Biochemist: What chemical problem does this site pose for a minibinder?

Structural biologist: The target, an EthD domain-containing protein from Pleosporineae, offers a largely nonpolar patch of isoleucine, proline and phenylalanine, bordered by polar groups. A binder has to cover that greasy surface without stranding polar atoms away from water. The structures and binding effects we discuss are all computed, and however reasonable they look, none is a measurement.

Biochemist: Here is the target sequence, which may be just one domain: MAKKFEGQRIKGDEQDPVYLVLNGKLRHIATPDIYKALFGDGEWKFSTVQQALVDNFPKGPVLDFPTPLAKGFDDPVYLIDQGKKRWIKSEDAFNRYGFAWNKITNIGAITSIIPDGEEIE

And here is the starting 66-residue binder: NNKKPSKKEIERDERIYIKLQKKLTKLEIAVAQGGSEETRKQLAIVRGLARIYAARRRRAAEQAAQ

Computed backbone of the complex, before any changes:
Amino acid sequence: MAKKFEGQRIKGDEQDPVYLVLNGKLRHIATPDIYKALFGDGEWKFSTVQQALVDNFPKGPVLDFPTPLAKGFDDPVYLIDQGKKRWIKSEDAFNRYGFAWNKITNIGAITSIIPDGEEIE
Amino acid sequence: NNKKPSKKEIERDERIYIKLQKKLTKLEIAVAQGGSEETRKQLAIVRGLARIYAARRRRAAEQAAQ
Repeated sequence: MAKKFEGQRIKGDEQDPVYLVLNGKLRHIATPDIYKALFGDGEWKFSTVQQALVDNFPKGPVLDFPTPLAKGFDDPVYLIDQGKKRWIKSEDAFNRYGFAWNKITNIGAITSIIPDGEEIE
Repeated sequence: NNKKPSKKEIERDERIYIKLQKKLTKLEIAVAQGGSEETRKQLAIVRGLARIYAARRRRAAEQAAQ
């Protein structure tokens, strides 16, 4: 797995899906609304690659949670992923994945209900 | 293609499901009584989470019936 792709958004040149490379796997960004919820309302940024690269790249679960960037009352910011909250360990990590600071939703005490997932560095 | 969950995972998911349902009920009442934009956002989030854990609960029940 090529870690140098980590955090990049990739689209194959023959198909419409856009993916985020997260933990070495392509995570399909389910809809334009999910894209905006992760990366902001600006112009879409992604690298177009040969479709064969996408077809042979390991796939993970889809990114389909409508409010994926969340925090509670304290400083930590999380990615809500497959029903778990994944702590994004630093501003550098947050920025490396291209996540949008203005898309973080404060969910207050709801953070205590959501189980922890694998952290994001 | 999902892996079969452990008994411990099923029990944890059930506790989470129960907490989510209790929170959902409280938020639905608060919104019906004129909830803020913040309350409506929280309701949407809890609904999304509740759907995830309801689906996990259904899959566990289906696997137990096999």

How do they meet?

Structural biologist: The binder's first helix lies against target Ile113 and Pro115, while its second crosses target Phe65, Gly83, Ile107, Ile110 and Ile114. Each mutation is made in the binder, and each mutant is compared with the parent, the best design so far.

Biochemist: What does G48A/R57A do?

Structural biologist: It ranks higher and becomes the parent. In the second helix, Gly48 only grazed target Phe65, whereas Ala48 rests against both Phe65 and Pro66. Position 57 makes no lasting contact either way, and binder Ile45 trades target Thr67 for Ile110. The added methyl plausibly fills a gap and favors the helix, but neither mutation is tested alone.

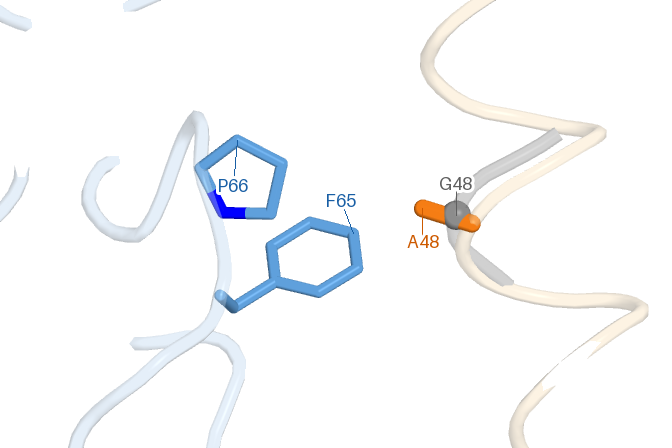
G48A beside target Phe65 and Pro66, with the old side chain gray, the new one orange and target residues blue. Each close-up shows one of several predicted models, with close polar atoms joined by dashes; the text goes by what most predictions agree on, which may be fewer bonds.

Biochemist: And V46L/Y53Q, in the same helix?

Structural biologist: That ranks far lower, and the binder can no longer be placed reliably. In the parent, Val46 meets target Ile110, while Tyr53 lies against target Gly83 and Pro115 and hydrogen-bonds to the Gly83 backbone. Either a bulkier residue at 46 or the missing ring could be responsible.

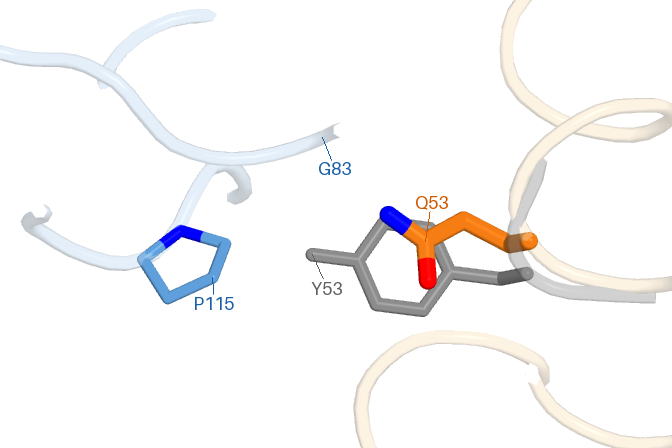
Y53Q near target Gly83 and Pro115, with the mutant laid onto the parent's pose.

Biochemist: What about Y53I alone?

Structural biologist: Predicted binding is much weaker, again with no dependable pose. Isoleucine is nonpolar, but it has neither tyrosine's flat ring nor a hydroxyl for the backbone of target Gly83. I infer that greasiness alone is insufficient here.

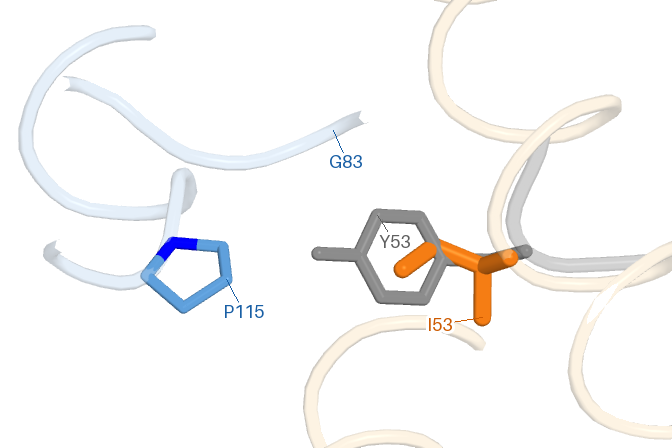
Y53I beside target Gly83 and Pro115.

Biochemist: How does K19R/K23R fare, in the first helix?

Structural biologist: It ranks about level, so the parent stays. Lys19 only brushed target Ile113; Arg19 lies against it and hydrogen-bonds to target Ser112, including its backbone. Position 23 skims target Ile110 and Ile113 with either side chain. Exposed hydrogen bonds compete with water, which may be why these bring no net gain.

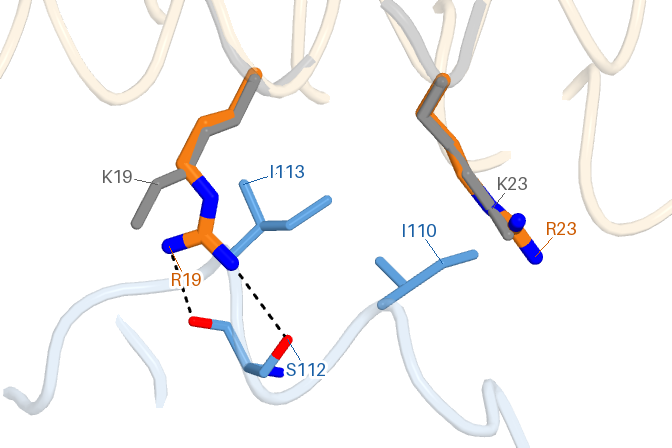
K19R/K23R near target Ile110, Ser112 and Ile113.

Biochemist: And L20M?

Structural biologist: The modelled interface deteriorates sharply. Leu20, in the first helix, sits firmly against target Ile113, which methionine hardly reaches. Both are nonpolar, so leucine's branched shape probably fits better than a slender, flexible chain.

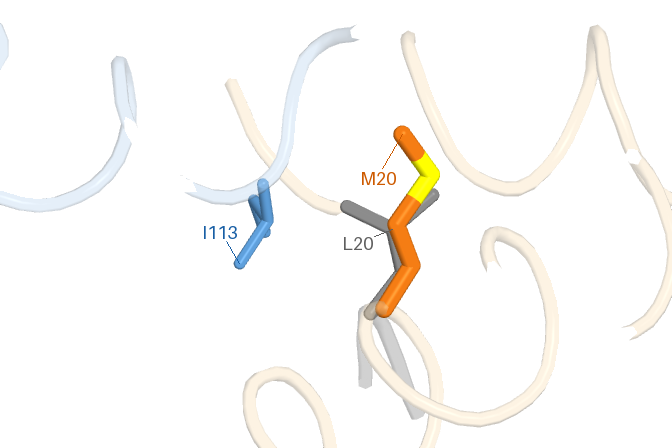
L20M beside target Ile113.

Biochemist: What happens with L49V?

Structural biologist: It ranks much worse, and the binding mode becomes uncertain. Leu49 reaches from the second helix to target Phe65 and Ile114. Valine is a carbon shorter and branches close to the backbone, so it probably cannot span that space.

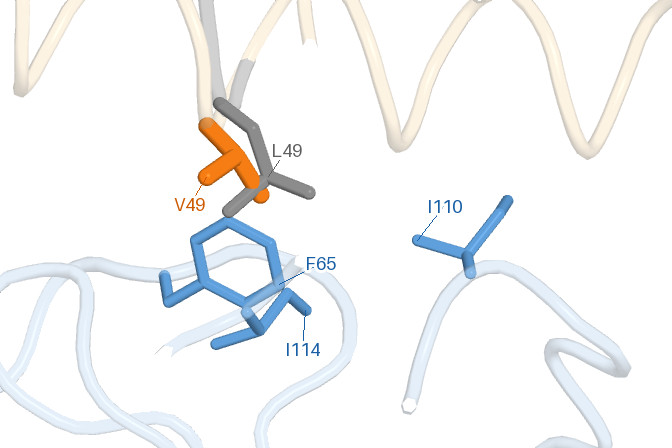
L49V among target Phe65, Ile110 and Ile114.

Biochemist: And the pair A48L/L49V?

Structural biologist: This is predicted to destabilize the complex greatly, leaving no trustworthy pose. The parent's Ala48 meets target Phe65 and Pro66, right beside Leu49. Enlarging 48 does not make up for shrinking 49, though with L49V so costly alone, we learn little about leucine at 48.

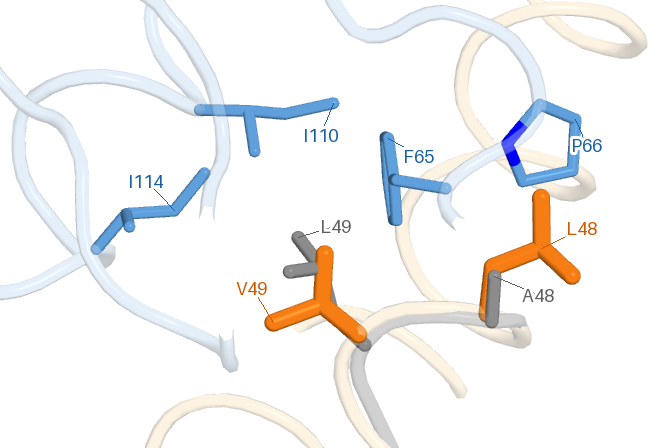
A48L/L49V near target Phe65, Pro66, Ile110 and Ile114.

Biochemist: How does L20I/E38Q compare?

Structural biologist: It ranks lower. Ile20 keeps leucine's contact with target Ile113, and position 38, in the second helix, only grazes target Asn106 whether charged or neutral. Binder Ile45 even picks up target Phe65 and Thr67. The contacts don't explain the drop.

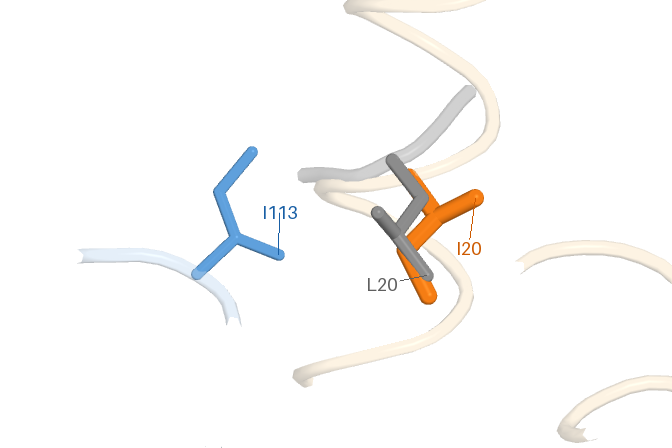
L20I beside target Ile113.

Biochemist: What about K19F/L20I?

Structural biologist: Predicted binding is far weaker. Phe19 settles against target Ile113, which lysine only skimmed, but Ile20 now scarcely reaches that residue. Binder Arg12 gains target Pro115, while binder Gln42 loses target Ile110. A ring at 19 seems a poor exchange for leucine's fit at 20, though the two effects aren't separated.

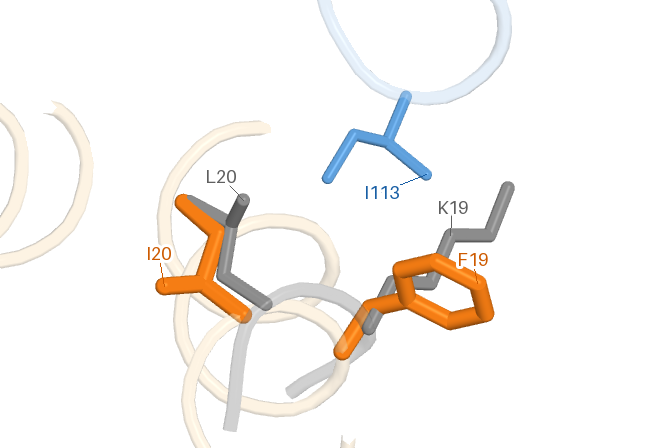
K19F/L20I beside target Ile113.

Biochemist: And Q42N/I52V, in the second helix?

Structural biologist: The modelled interface improves, and this is the new parent. Both side chains lose a carbon. Asn42 retains target Ile110, and Val52 keeps target Phe65 while giving up Gly83. Binder Lys41 also gains a hydrogen bond to the backbone of target Asn106. The smaller residues may let the helix settle more comfortably, but I can't credit either one individually.

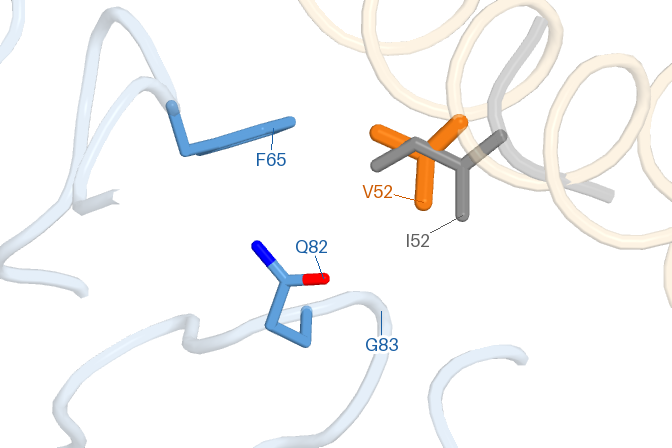
I52V near target Phe65, Gln82 and Gly83.

Biochemist: What does L49F do?

Structural biologist: Predicted binding is essentially unchanged, and the parent keeps its leucine. The ring retains target Phe65 and Ile114 and adds Ile80, Ile107 and Ile110, while binder Lys19 and Lys23 close in on target Ile113. However, binder Lys41 loses its hydrogen bond, and binder Asn42 leaves target Ile110. The gains and losses appear to cancel.

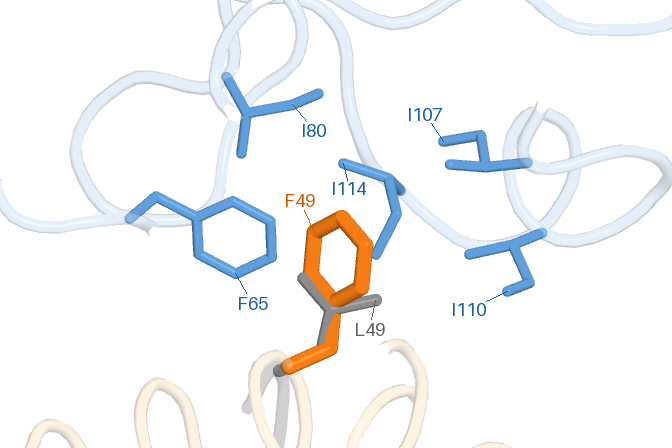
L49F among target Phe65, Ile80, Ile107, Ile110 and Ile114.

Biochemist: And I45H/A48W?

Structural biologist: That ranks far worse, with no convincing placement of the binder. In the parent, Ile45 covers target Ile107 and Ile110, and Ala48 tucks against target Phe65 and Pro66. Histidine brings polar nitrogens to a greasy surface, and tryptophan dwarfs a methyl group. Either could disrupt the fit.

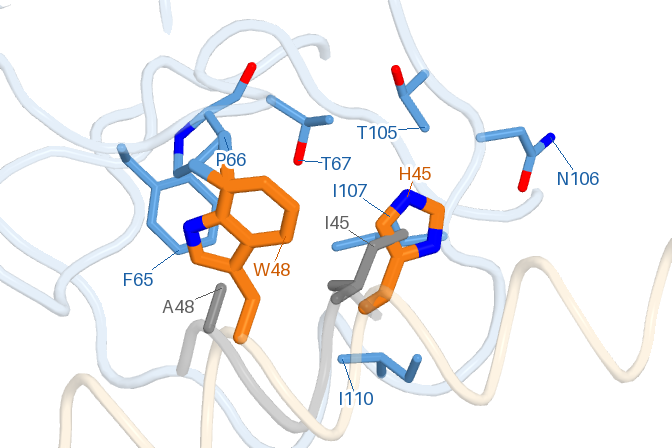
I45H/A48W near target Phe65, Pro66, Ile107 and Ile110.

Biochemist: How about K19R/Y53W?

Structural biologist: It ranks much lower. Trp53 preserves tyrosine's contact and backbone hydrogen bond with target Gly83 and also reaches target Lys84 and Pro115. Binder Arg19 and Lys23 both come against target Ile113. These added contacts don't account for the result. Since K19R belonged to a neutral pair earlier, I suspect the larger ring, without proof.

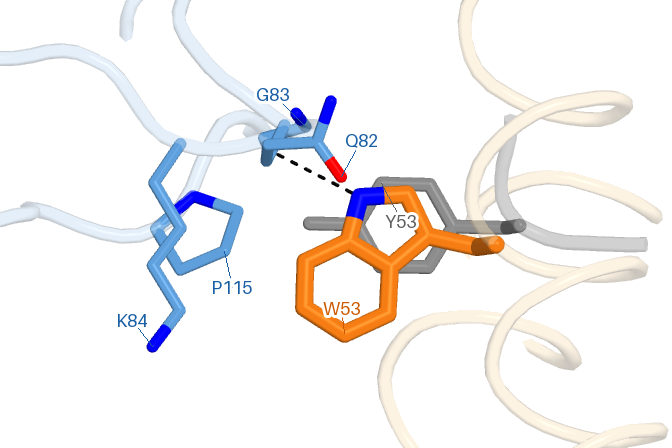
Y53W near target Gln82, Gly83, Lys84 and Pro115.

Biochemist: And I45N/V46F?

Structural biologist: The modelled interface deteriorates badly, and the pose is no longer reliable. The parent's Ile45 and Val46 both meet target Ile110, with Ile45 also covering target Ile107. Asparagine offers those hydrocarbons a polar amide, and phenylalanine may crowd the space valine filled. Their shares of the loss are unknown.

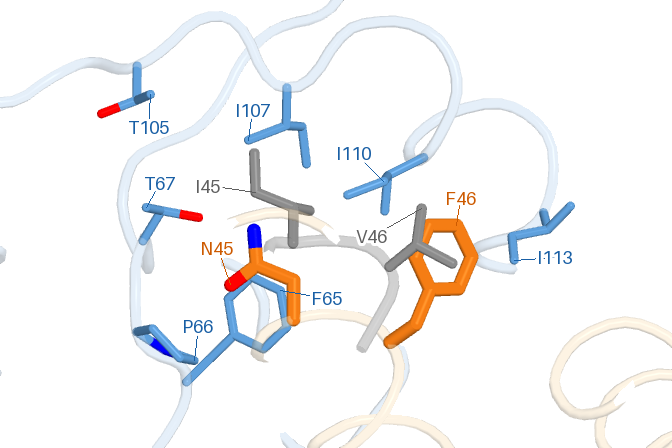
I45N/V46F near target Phe65, Ile107, Ile110 and Ile113.

Biochemist: What about L49E?

Structural biologist: It is predicted to destabilize the complex severely, with no credible pose. A carboxylate in leucine's place, between target Phe65 and Ile114, would presumably shed water without finding a countercharge. Taken with valine and phenylalanine, this suggests that position 49 needs both reach and nonpolar character.

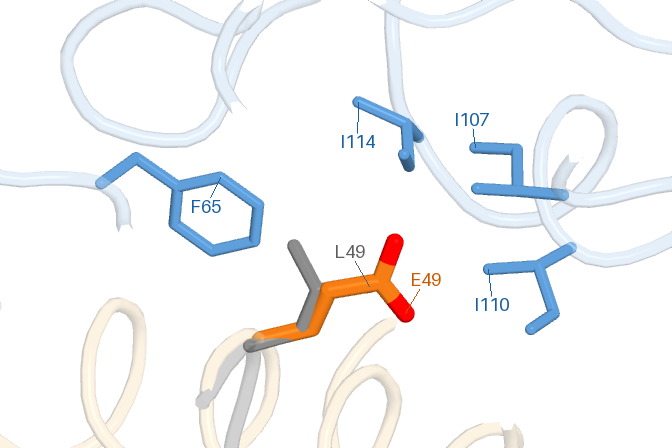
L49E among target Phe65, Ile107, Ile110 and Ile114, with the mutant laid onto the parent's pose.

Biochemist: And I16V, in the first helix?

Structural biologist: It ranks better and is carried forward as the parent. Valine keeps isoleucine's contact with target Pro115, and binder Lys23 now rests against target Ile113. This mutation stands alone, so it earns the credit. Perhaps dropping a methyl lets the helix lie closer to the target.

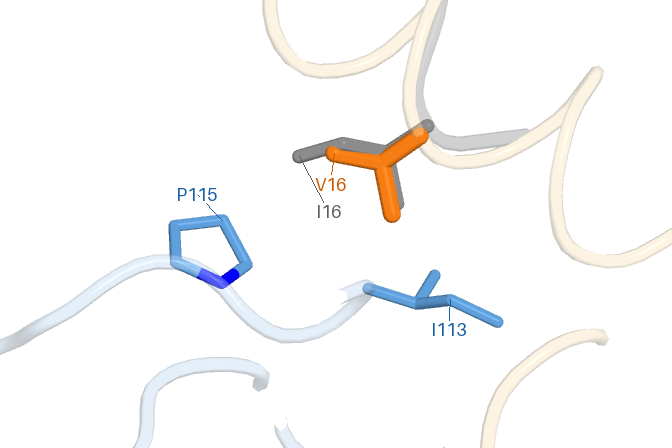
I16V near target Ile113 and Pro115.

Biochemist: How does K19L/L20M fare?

Structural biologist: Predicted binding is much weaker. Leu19 loses even lysine's glancing contact with target Ile113, and Met20 merely brushes the residue that Leu20 covered. This echoes L20M alone, and extra hydrophobicity next door doesn't rescue it.

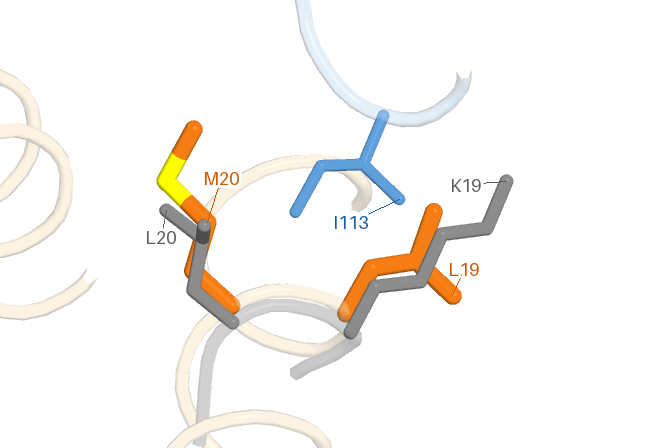
K19L/L20M beside target Ile113.

Biochemist: And R12W/R56T, one in each helix?

Structural biologist: That ranks far lower, and the binder's position becomes doubtful. Both arginines sit near the like charge of target Lys84, but Arg12 also lies against target Pro115, and Arg56 hydrogen-bonds to the backbone of target Gln82. Those contacts may outweigh any repulsion, or the replacements may simply fit poorly.

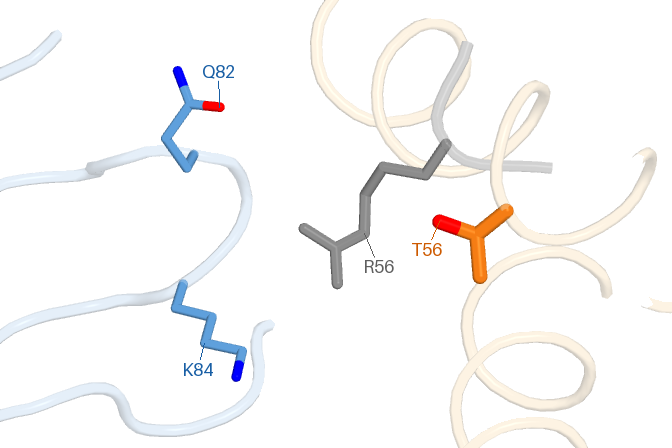
R56T near target Gln82 and Lys84.

Biochemist: What does V16F/Y53Q do?

Structural biologist: It ranks much worse. Phe16 extends beyond target Pro115 to Ile113 and Ile114, but Gln53 makes no lasting contact, forfeiting tyrosine's packing and hydrogen bond at target Gly83. Binder Lys41 also loses its bond to target Asn106. Losing tyrosine is a likely cause, given Y53I, although the bulk at 16 may contribute.

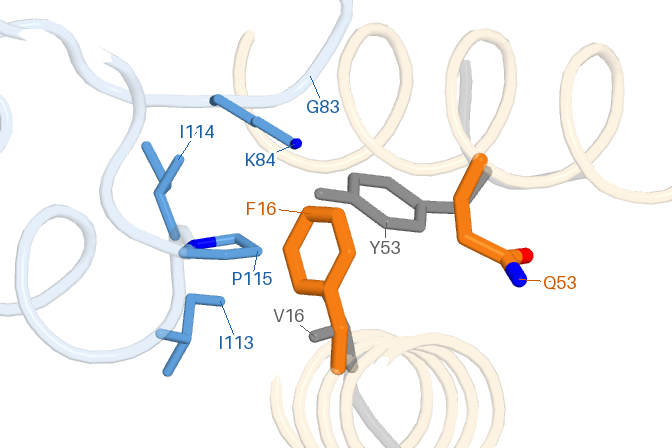
V16F/Y53Q near target Gly83, Lys84, Ile113, Ile114 and Pro115.

Biochemist: Which design comes out best overall?

Structural biologist: The one carrying I16V/Q42N/G48A/I52V/R57A. It ranks far higher than the start, and its interface is predicted with confidence.

Its sequence is: NNKKPSKKEIERDERVYIKLQKKLTKLEIAVAQGGSEETRKNLAIVRALARVYAARARRAAEQAAQ

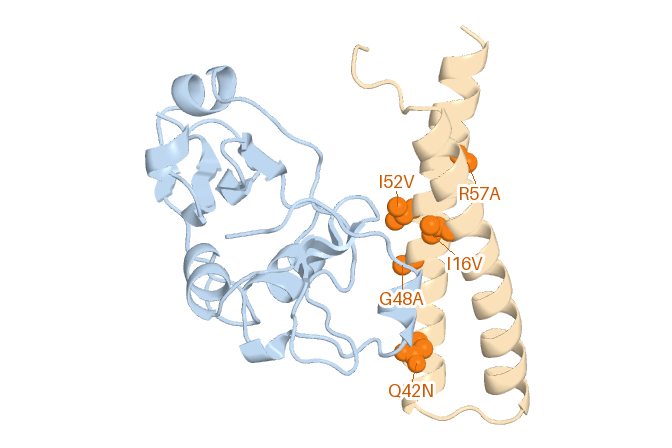
The final complex, with the target pale blue, the binder pale orange and the side chains that differ from the start as orange spheres.

Biochemist: So what does this target want from a binder?

Structural biologist: The predictions favor closely fitted nonpolar side chains, with backbone hydrogen bonds around them. The clearest evidence is for binder Leu20 against target Ile113, binder Leu49 against target Phe65 and Ile114, and binder Tyr53 against target Gly83. Position 49 also accepts phenylalanine, without benefit, while every mutant that replaces Leu20 or Tyr53 ranks lower.

Around these, the binder does best with compact residues: Val16 at target Pro115, Ala48 and Val52 at target Phe65, and Asn42, Ile45 and Val46 at target Ile110. Of those, only position 16 is tested alone. At the rim, binder Lys41 and Arg56 hydrogen-bond to the backbone of target Asn106 and Gln82, and arginine is tolerated at binder positions 19 and 23.

The predictions argue against shortening or charging position 49, and against methionine at 20. From paired mutations, they more tentatively discourage polar residues at 45, extra bulk at 46 or 48, and replacing Arg12 and Arg56 together. Above all, they favor fit over size, since larger side chains repeatedly add contacts here without strengthening predicted binding.